Side-chain substitutions in a minibinder for CpcS/CpeS

The target is the chromophore lyase CpcS/CpeS from Cyanobacteriota.

Target sequence: MQNVNFFKKQGGRWFSQRTTHYLKTGGSKAGKSDLEITYFDENDDTVVRLCGEAHWPAADAVGGLRIVQKSTIIGGKTRNQSTLLVAIATDDKSGKLLSQPEGQPISQLSQYRFENDVLTITTDANGLRAEERWWFITDKLRMRTHVLSDKEGQTMASFCSEIRLGDVSA

Starting binder sequence: MSLDDFNLEEYDFTEEQRQYALQYKKLVKERNKFFLATGGDVDKTVKVITKEMKKIVKALEAQ

Every structure described here, and every gain, loss or neutral effect, is computed rather than measured.

Q: The starting design is the first reference. Its loop residue G40 just grazes target Q154. What is the predicted verdict on G40E?

A: Strongly detrimental. The variant has no reliable modelled pose, so its contacts are unknown. The loop may need glycine's backbone flexibility, or may lack room for a charged side chain.

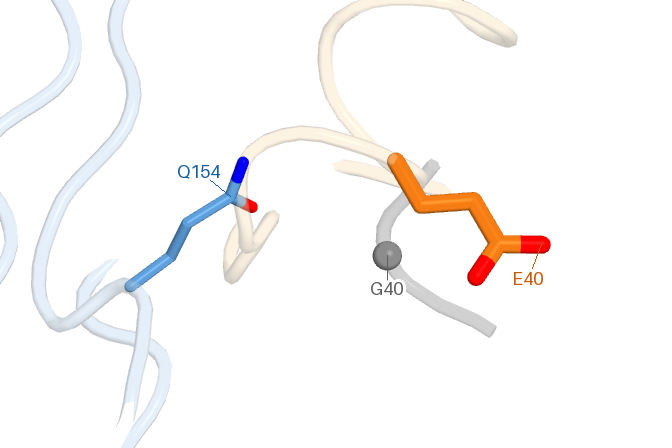
G40E is overlaid on the reference pose near target Q154, with the old residue gray, the new one orange and the target blue. Each close-up shows one of several predicted models, with close polar atoms joined by dashes; the discussion ignores those that don't recur across predictions.

Q: V42, in the binder's second helix, rests against target V147 and F159. Does V42D compromise predicted binding relative to the reference?

A: Yes, severely. No convincing bound arrangement emerges, probably because a carboxylate is costly to bury against these nonpolar strand residues.

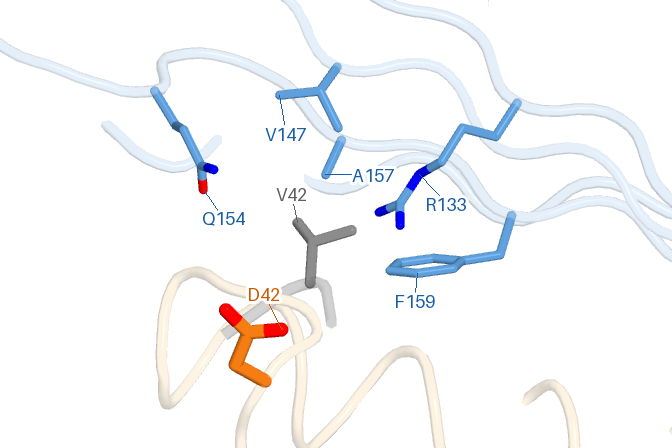
V42D is overlaid on the reference pose among target R133, V147, Q154, A157 and F159.

Q: Binder M1 touches target I74 and forms a backbone-to-backbone hydrogen bond with target A30. Does the M1E variant show enhanced predicted affinity over the reference?

A: No, it is comparable. The glutamate only brushes I74, which suggests that the contacts at this end of the chain contribute little.

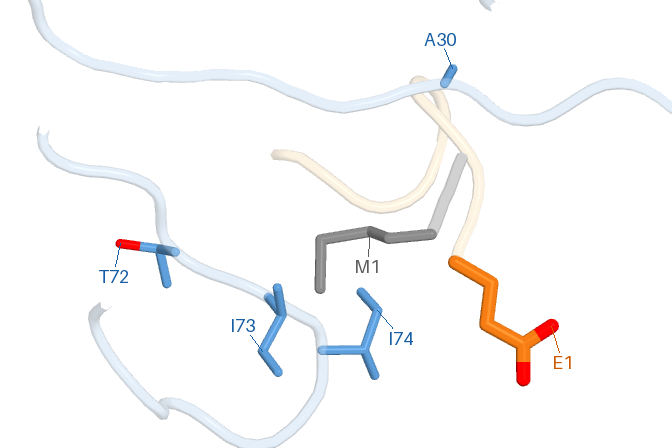
M1E is shown with target A30, T72, I73 and I74.

Q: Binder loop residue Y11 lies against target F15 and hydrogen-bonds to target K32 and D34, while T45 in the second helix touches target F159. Would you expect Y11F/T45V to help the binder engage the target?

A: No, it should hinder engagement. The phenylalanine contacts F15 and K32 without the hydrogen bonds, and the valine still meets F159. The missing tyrosine hydroxyl is a plausible cause, though this pair alone cannot establish that.

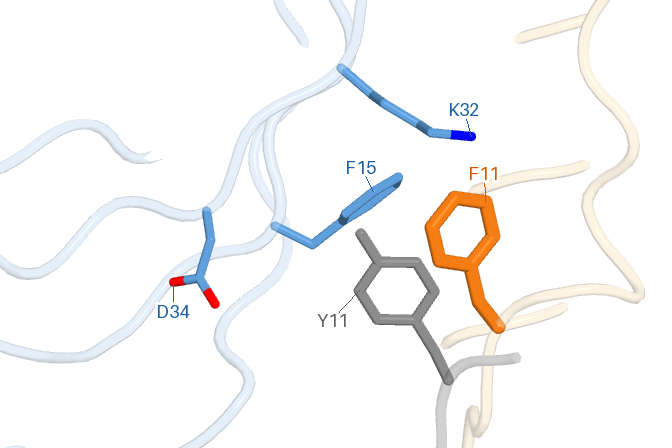
Y11F is shown with target F15, K32 and D34.

Q: Binder Q17, in the first helix, sits against target I163 and hydrogen-bonds to the backbone of target R164. What is the computed verdict on Q17A?

A: Probably detrimental. Alanine hardly reaches I163 and cannot make that bond. Binder Y24 also loses its contact with target C160 and its hydrogen bond to the target F159 backbone, so the glutamine may help position the helix.

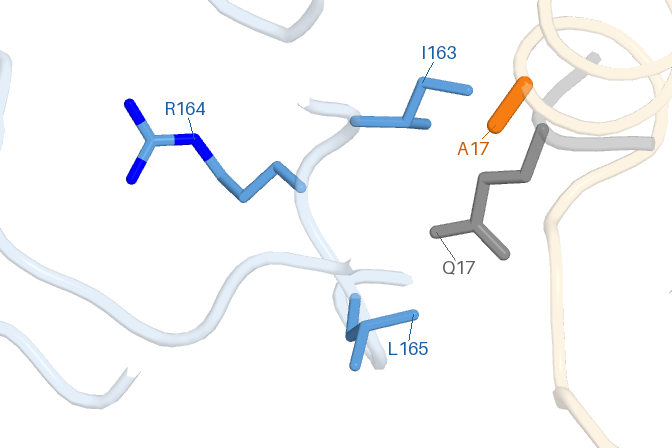
Binder Q17A is shown with target I163, R164 and L165.

Q: F13, in the loop before the binder's first helix, nestles against target F15 and L165. Is F13D predicted to compromise binding?

A: Yes, greatly. The variant cannot be placed on the target with any certainty. Aspartate likely fails to replace the ring's cover of this hydrophobic patch.

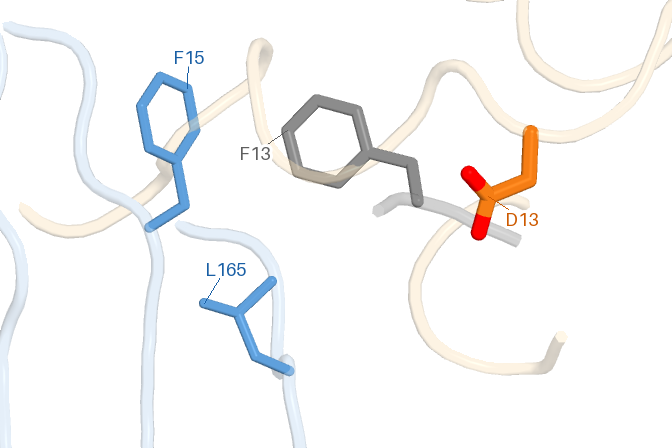
F13D is overlaid on the reference pose beside target F15 and L165.

Q: F35 in the binder's first helix contacts target H21, L23 and F159, and D43 in the second forms a salt bridge with target R133. Does F35L/D43G show enhanced modelled affinity?

A: No, it is much diminished, and the binding mode becomes uncertain. A smaller hydrophobic side chain, a missing charge pair and a helix loosened by glycine could each contribute.

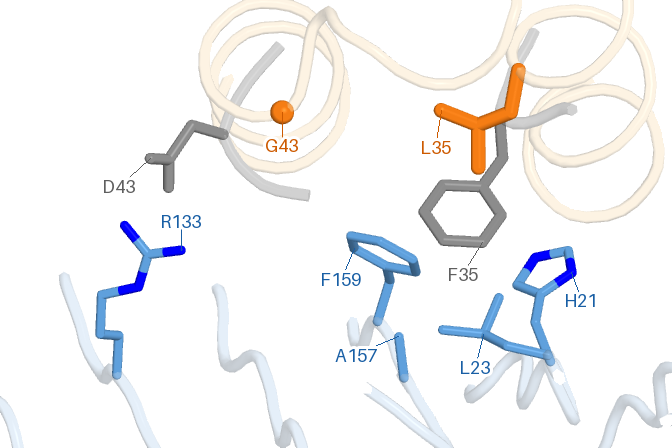
F35L/D43G is overlaid on the reference pose with target H21, L23, R133, A157 and F159.

Q: Binder T45 leans on target F159. Would you expect T45V alone to help engagement?

A: No, predicted engagement seems unaffected. Valine has a similar shape and keeps the contact, so the threonine hydroxyl appears dispensable. This points to Y11F as the source of the loss in Y11F/T45V.

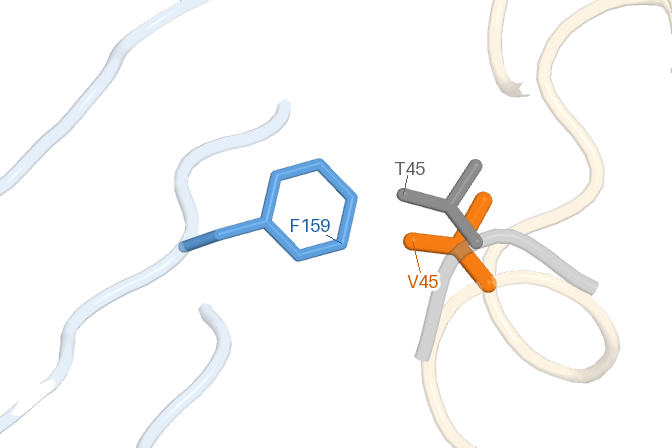
T45V is shown with target F159.

Q: A21, in the binder's first helix, hydrogen-bonds through its backbone to target Q17. What is the predicted verdict on A21Y?

A: Neutral. The new ring reaches target F15 and Q17, and binder K54 gains contact with target I137, but binder L3 leaves target A30. The gains and losses may cancel.

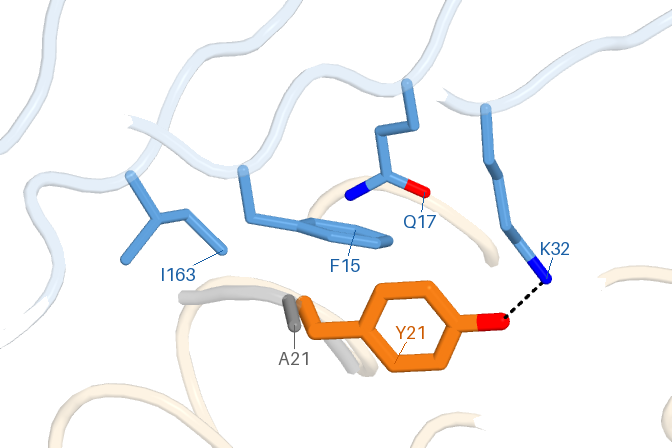
A21Y is shown with target F15, Q17, K32 and I163.

Q: Binder V42 presents a branched, nonpolar side chain to target V147 and F159. Does V42T compromise computed binding?

A: Yes, it does, and no dependable pose results. Threonine is close to valine in shape, so polarity is the likely problem, consistent with the larger penalty for aspartate.

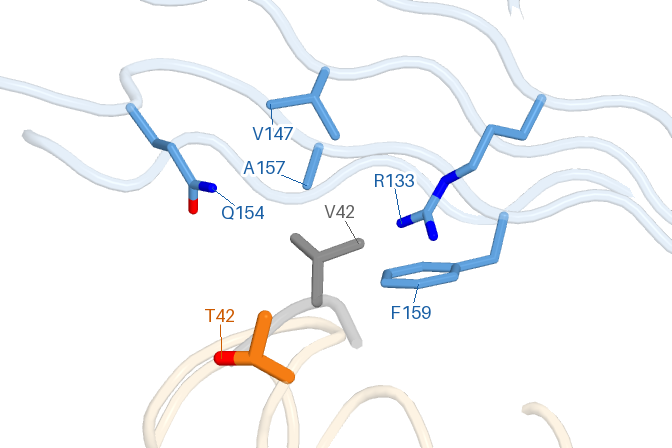
V42T is overlaid on the reference pose among target R133, V147, Q154, A157 and F159.

Q: F6, in the binder's opening loop, lies across target G31 and K32. Does the F6D variant show enhanced predicted affinity?

A: No, it is about the same. Aspartate forms a salt bridge with K32, which may compensate for the missing ring.

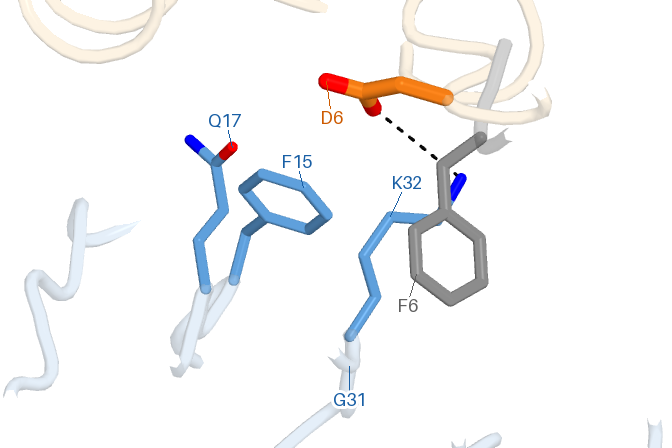
F6D is shown with target F15, Q17, G31 and K32.

Q: In the binder's first helix, Y20 covers target L141 and I163, and F35 meets target H21, L23 and F159. Would you expect Y20R/F35L to help engagement?

A: No, it should hinder engagement badly, and the modelled complex is too uncertain to interpret. Arginine may suit the nonpolar patch poorly. F35L is also suspect, since both pairs containing it fare badly, but neither substitution is isolated.

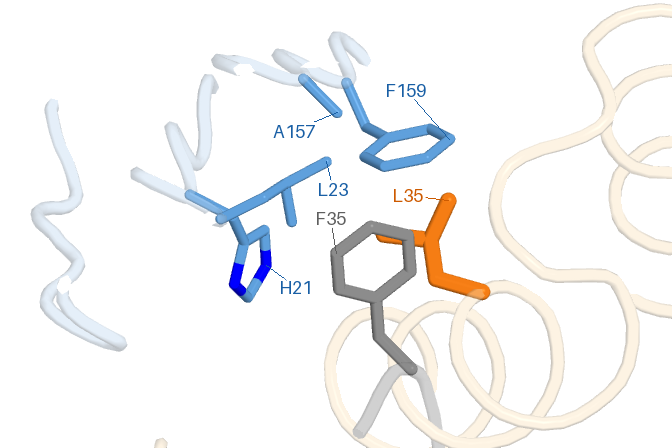
F35L is shown with target H21, L23, A157 and F159.

Q: K25, in the binder's first helix, makes only glancing contact with target Q17. What is the computed verdict on K25R?

A: Beneficial, and this variant becomes the reference. Arginine hydrogen-bonds to target Q17, while binder L3, M53 and K54 gain contacts with target T19, M143 and I137, respectively. The longer side chain, with its additional donors, probably reaches a partner that lysine misses.

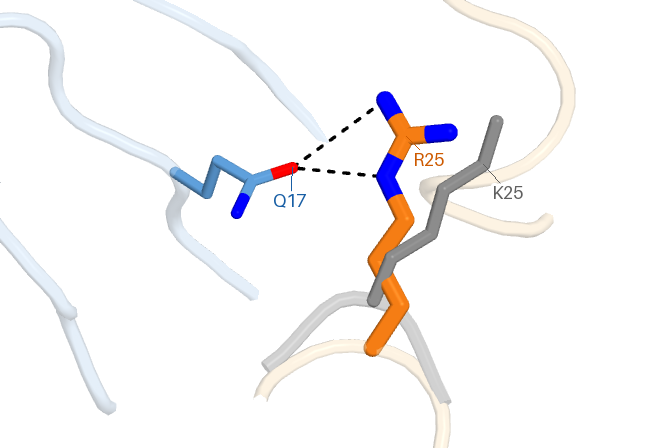
K25R is shown with target Q17.

Q: In the K25R reference, binder F6 contacts target A30, G31, K32, T72, I73 and I74. Does F6Q compromise predicted binding?

A: Yes, it does. Glutamine touches G31 and hydrogen-bonds to the backbone of A30 and K32, but leaves the T72 to I74 stretch. Binder M1 and L3 also lose contact with target I74 and T19, respectively. These hydrogen bonds may replace the ring less well than the F6D salt bridge does, although the two variants have different references.

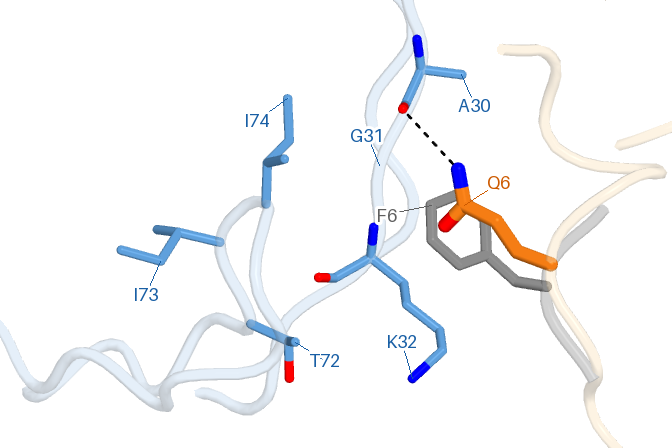
F6Q is shown with target A30, G31, K32, T72, I73 and I74.

Q: R31, in the binder's first helix, touches target T19 and H21 in the starting design but has no consistent partner in the reference. Does R31I show enhanced modelled affinity?

A: Yes, greatly enhanced, making K25R/R31I the reference. Isoleucine settles against target F159. Binder F35 shifts from target H21 and L23 to V147, binder V42 meets target R133, and the binder G40 backbone hydrogen-bonds to target Q154. Replacing a loose charge with a compact hydrophobic group likely improves the fit around F159.

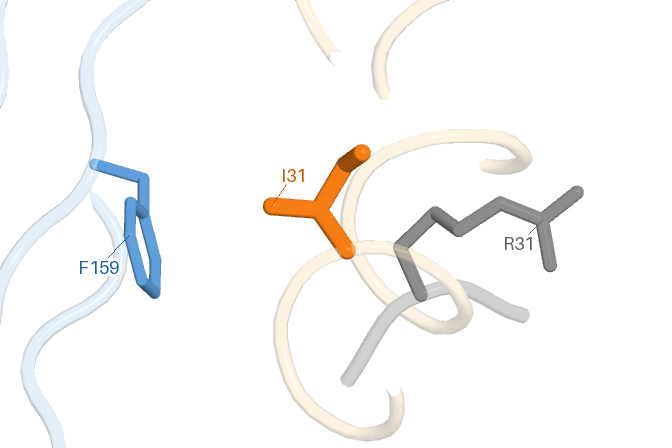
R31I is shown with target F159.

Q: Binder Y20 now rests on target I163, and N32 in the same helix contacts and hydrogen-bonds to target H21. Would you expect Y20W/N32L to help engagement?

A: Yes, it should help, and both substitutions join the reference. Tryptophan spans target K140, L141 and I163, while leucine touches H21 without the hydrogen bond. Among other shifts, binder Y11 and F13 gain contact with target L165 and I163, respectively. Broader nonpolar coverage may explain the gain, but neither substitution can be credited alone.

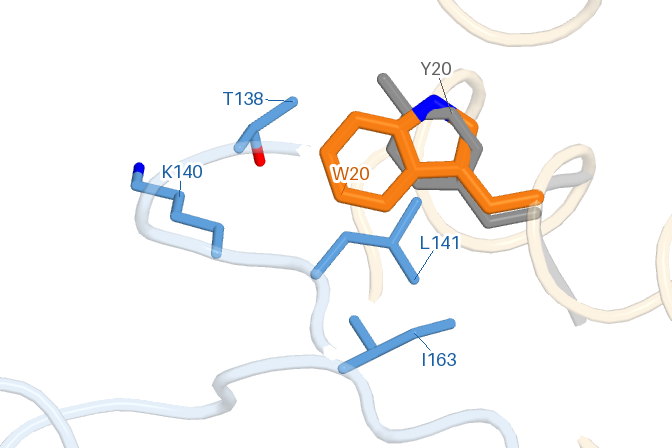
Y20W is shown with target T138, K140, L141 and I163.

Q: Y24, midway along the binder's first helix, lies against target M143, C160 and S161. What is the predicted verdict on Y24A?

A: Detrimental. Alanine only skims target Q17 and S161, and binder R25 stops packing against target Q17. Binder V28 gains contact with target T19, apparently too little to make up for the ring.

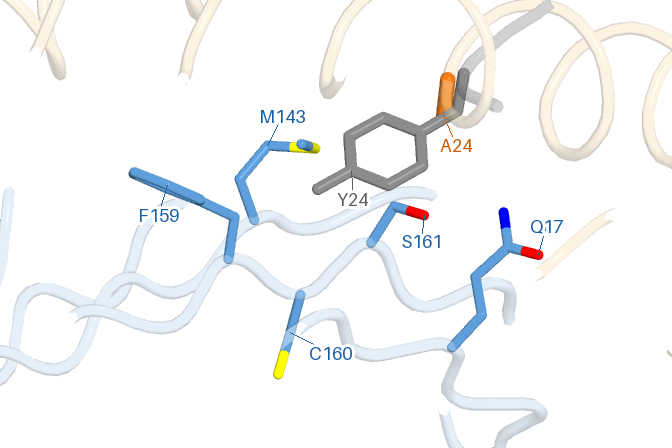
Y24A is shown with target Q17, M143, F159, C160 and S161.

Q: Binder Y11 now contacts target F15, D34 and L165 and hydrogen-bonds to target K32 and D34. Is Y11L predicted to compromise binding?

A: Yes. Leucine keeps only the F15 contact, and binder R25 again loses its packing against target Q17. Together with Y11F/T45V, this suggests that a hydrophobic group without the hydroxyl is insufficient here.

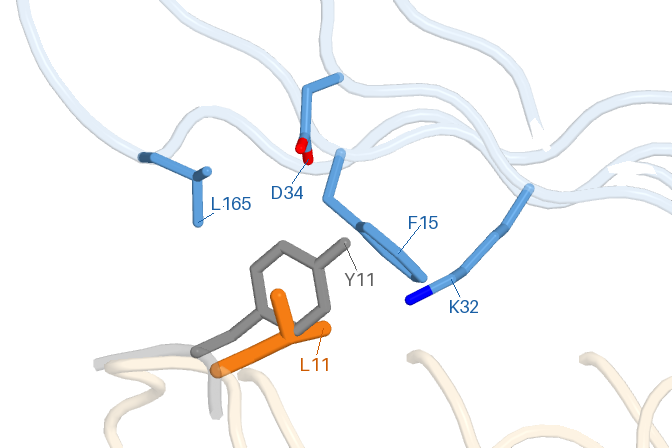
Y11L is shown with target F15, K32, D34 and L165.

Q: The ring of binder Y24 covers target strand residues M143, C160 and S161. Does Y24Q show enhanced computed affinity over the reference?

A: No, it is diminished. Glutamine retains only S161. Although some contacts form elsewhere, binder E10 loses its salt bridge to target K32, and binder Y11 lets go of target D34. With alanine and glutamine both falling short, the site seems to prefer a broad ring.

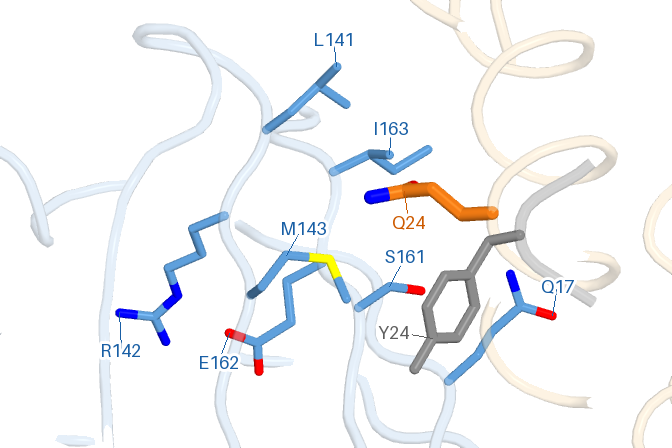
Y24Q is shown with target Q17, L141, R142, M143, S161, E162 and I163.

The best design overall is Y20W/K25R/R31I/N32L, which is predicted to bind far better than the starting design and has a confidently modelled interface.

Final binder sequence: MSLDDFNLEEYDFTEEQRQWALQYRKLVKEILKFFLATGGDVDKTVKVITKEMKKIVKALEAQ

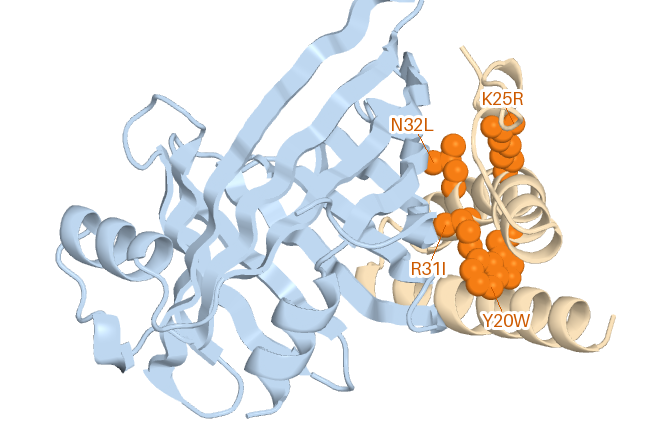
The final complex shows the target in pale blue and the binder in pale orange, with side chains that differ from the start as orange spheres.

Against this target, the predictions favor a binder that covers the strands with hydrophobic side chains. That means aromatic rings at binder position 13, against target F15 and L165, and at 24, against target M143, C160 and S161. It also means isoleucine at 31, against target F159, and a nonpolar valine at 42. Binder W20 and L32 are favored as a pair, and keeping F35 looks prudent, although that evidence also comes only from paired substitutions.

The predictions also favor well-placed hydrogen bonds: binder Y11 to target K32 and D34, binder R25 to target Q17, and probably binder Q17 to the target R164 backbone. Binder positions 1, 21 and 45 tolerate the substitutions tried, while position 6 accepts aspartate in one background but not glutamine in another. The changes to avoid are acidic residues at binder positions 13, 40 and 42, even the milder polarity of threonine at 42, smaller side chains at 24, and loss of the tyrosine hydroxyl at 11.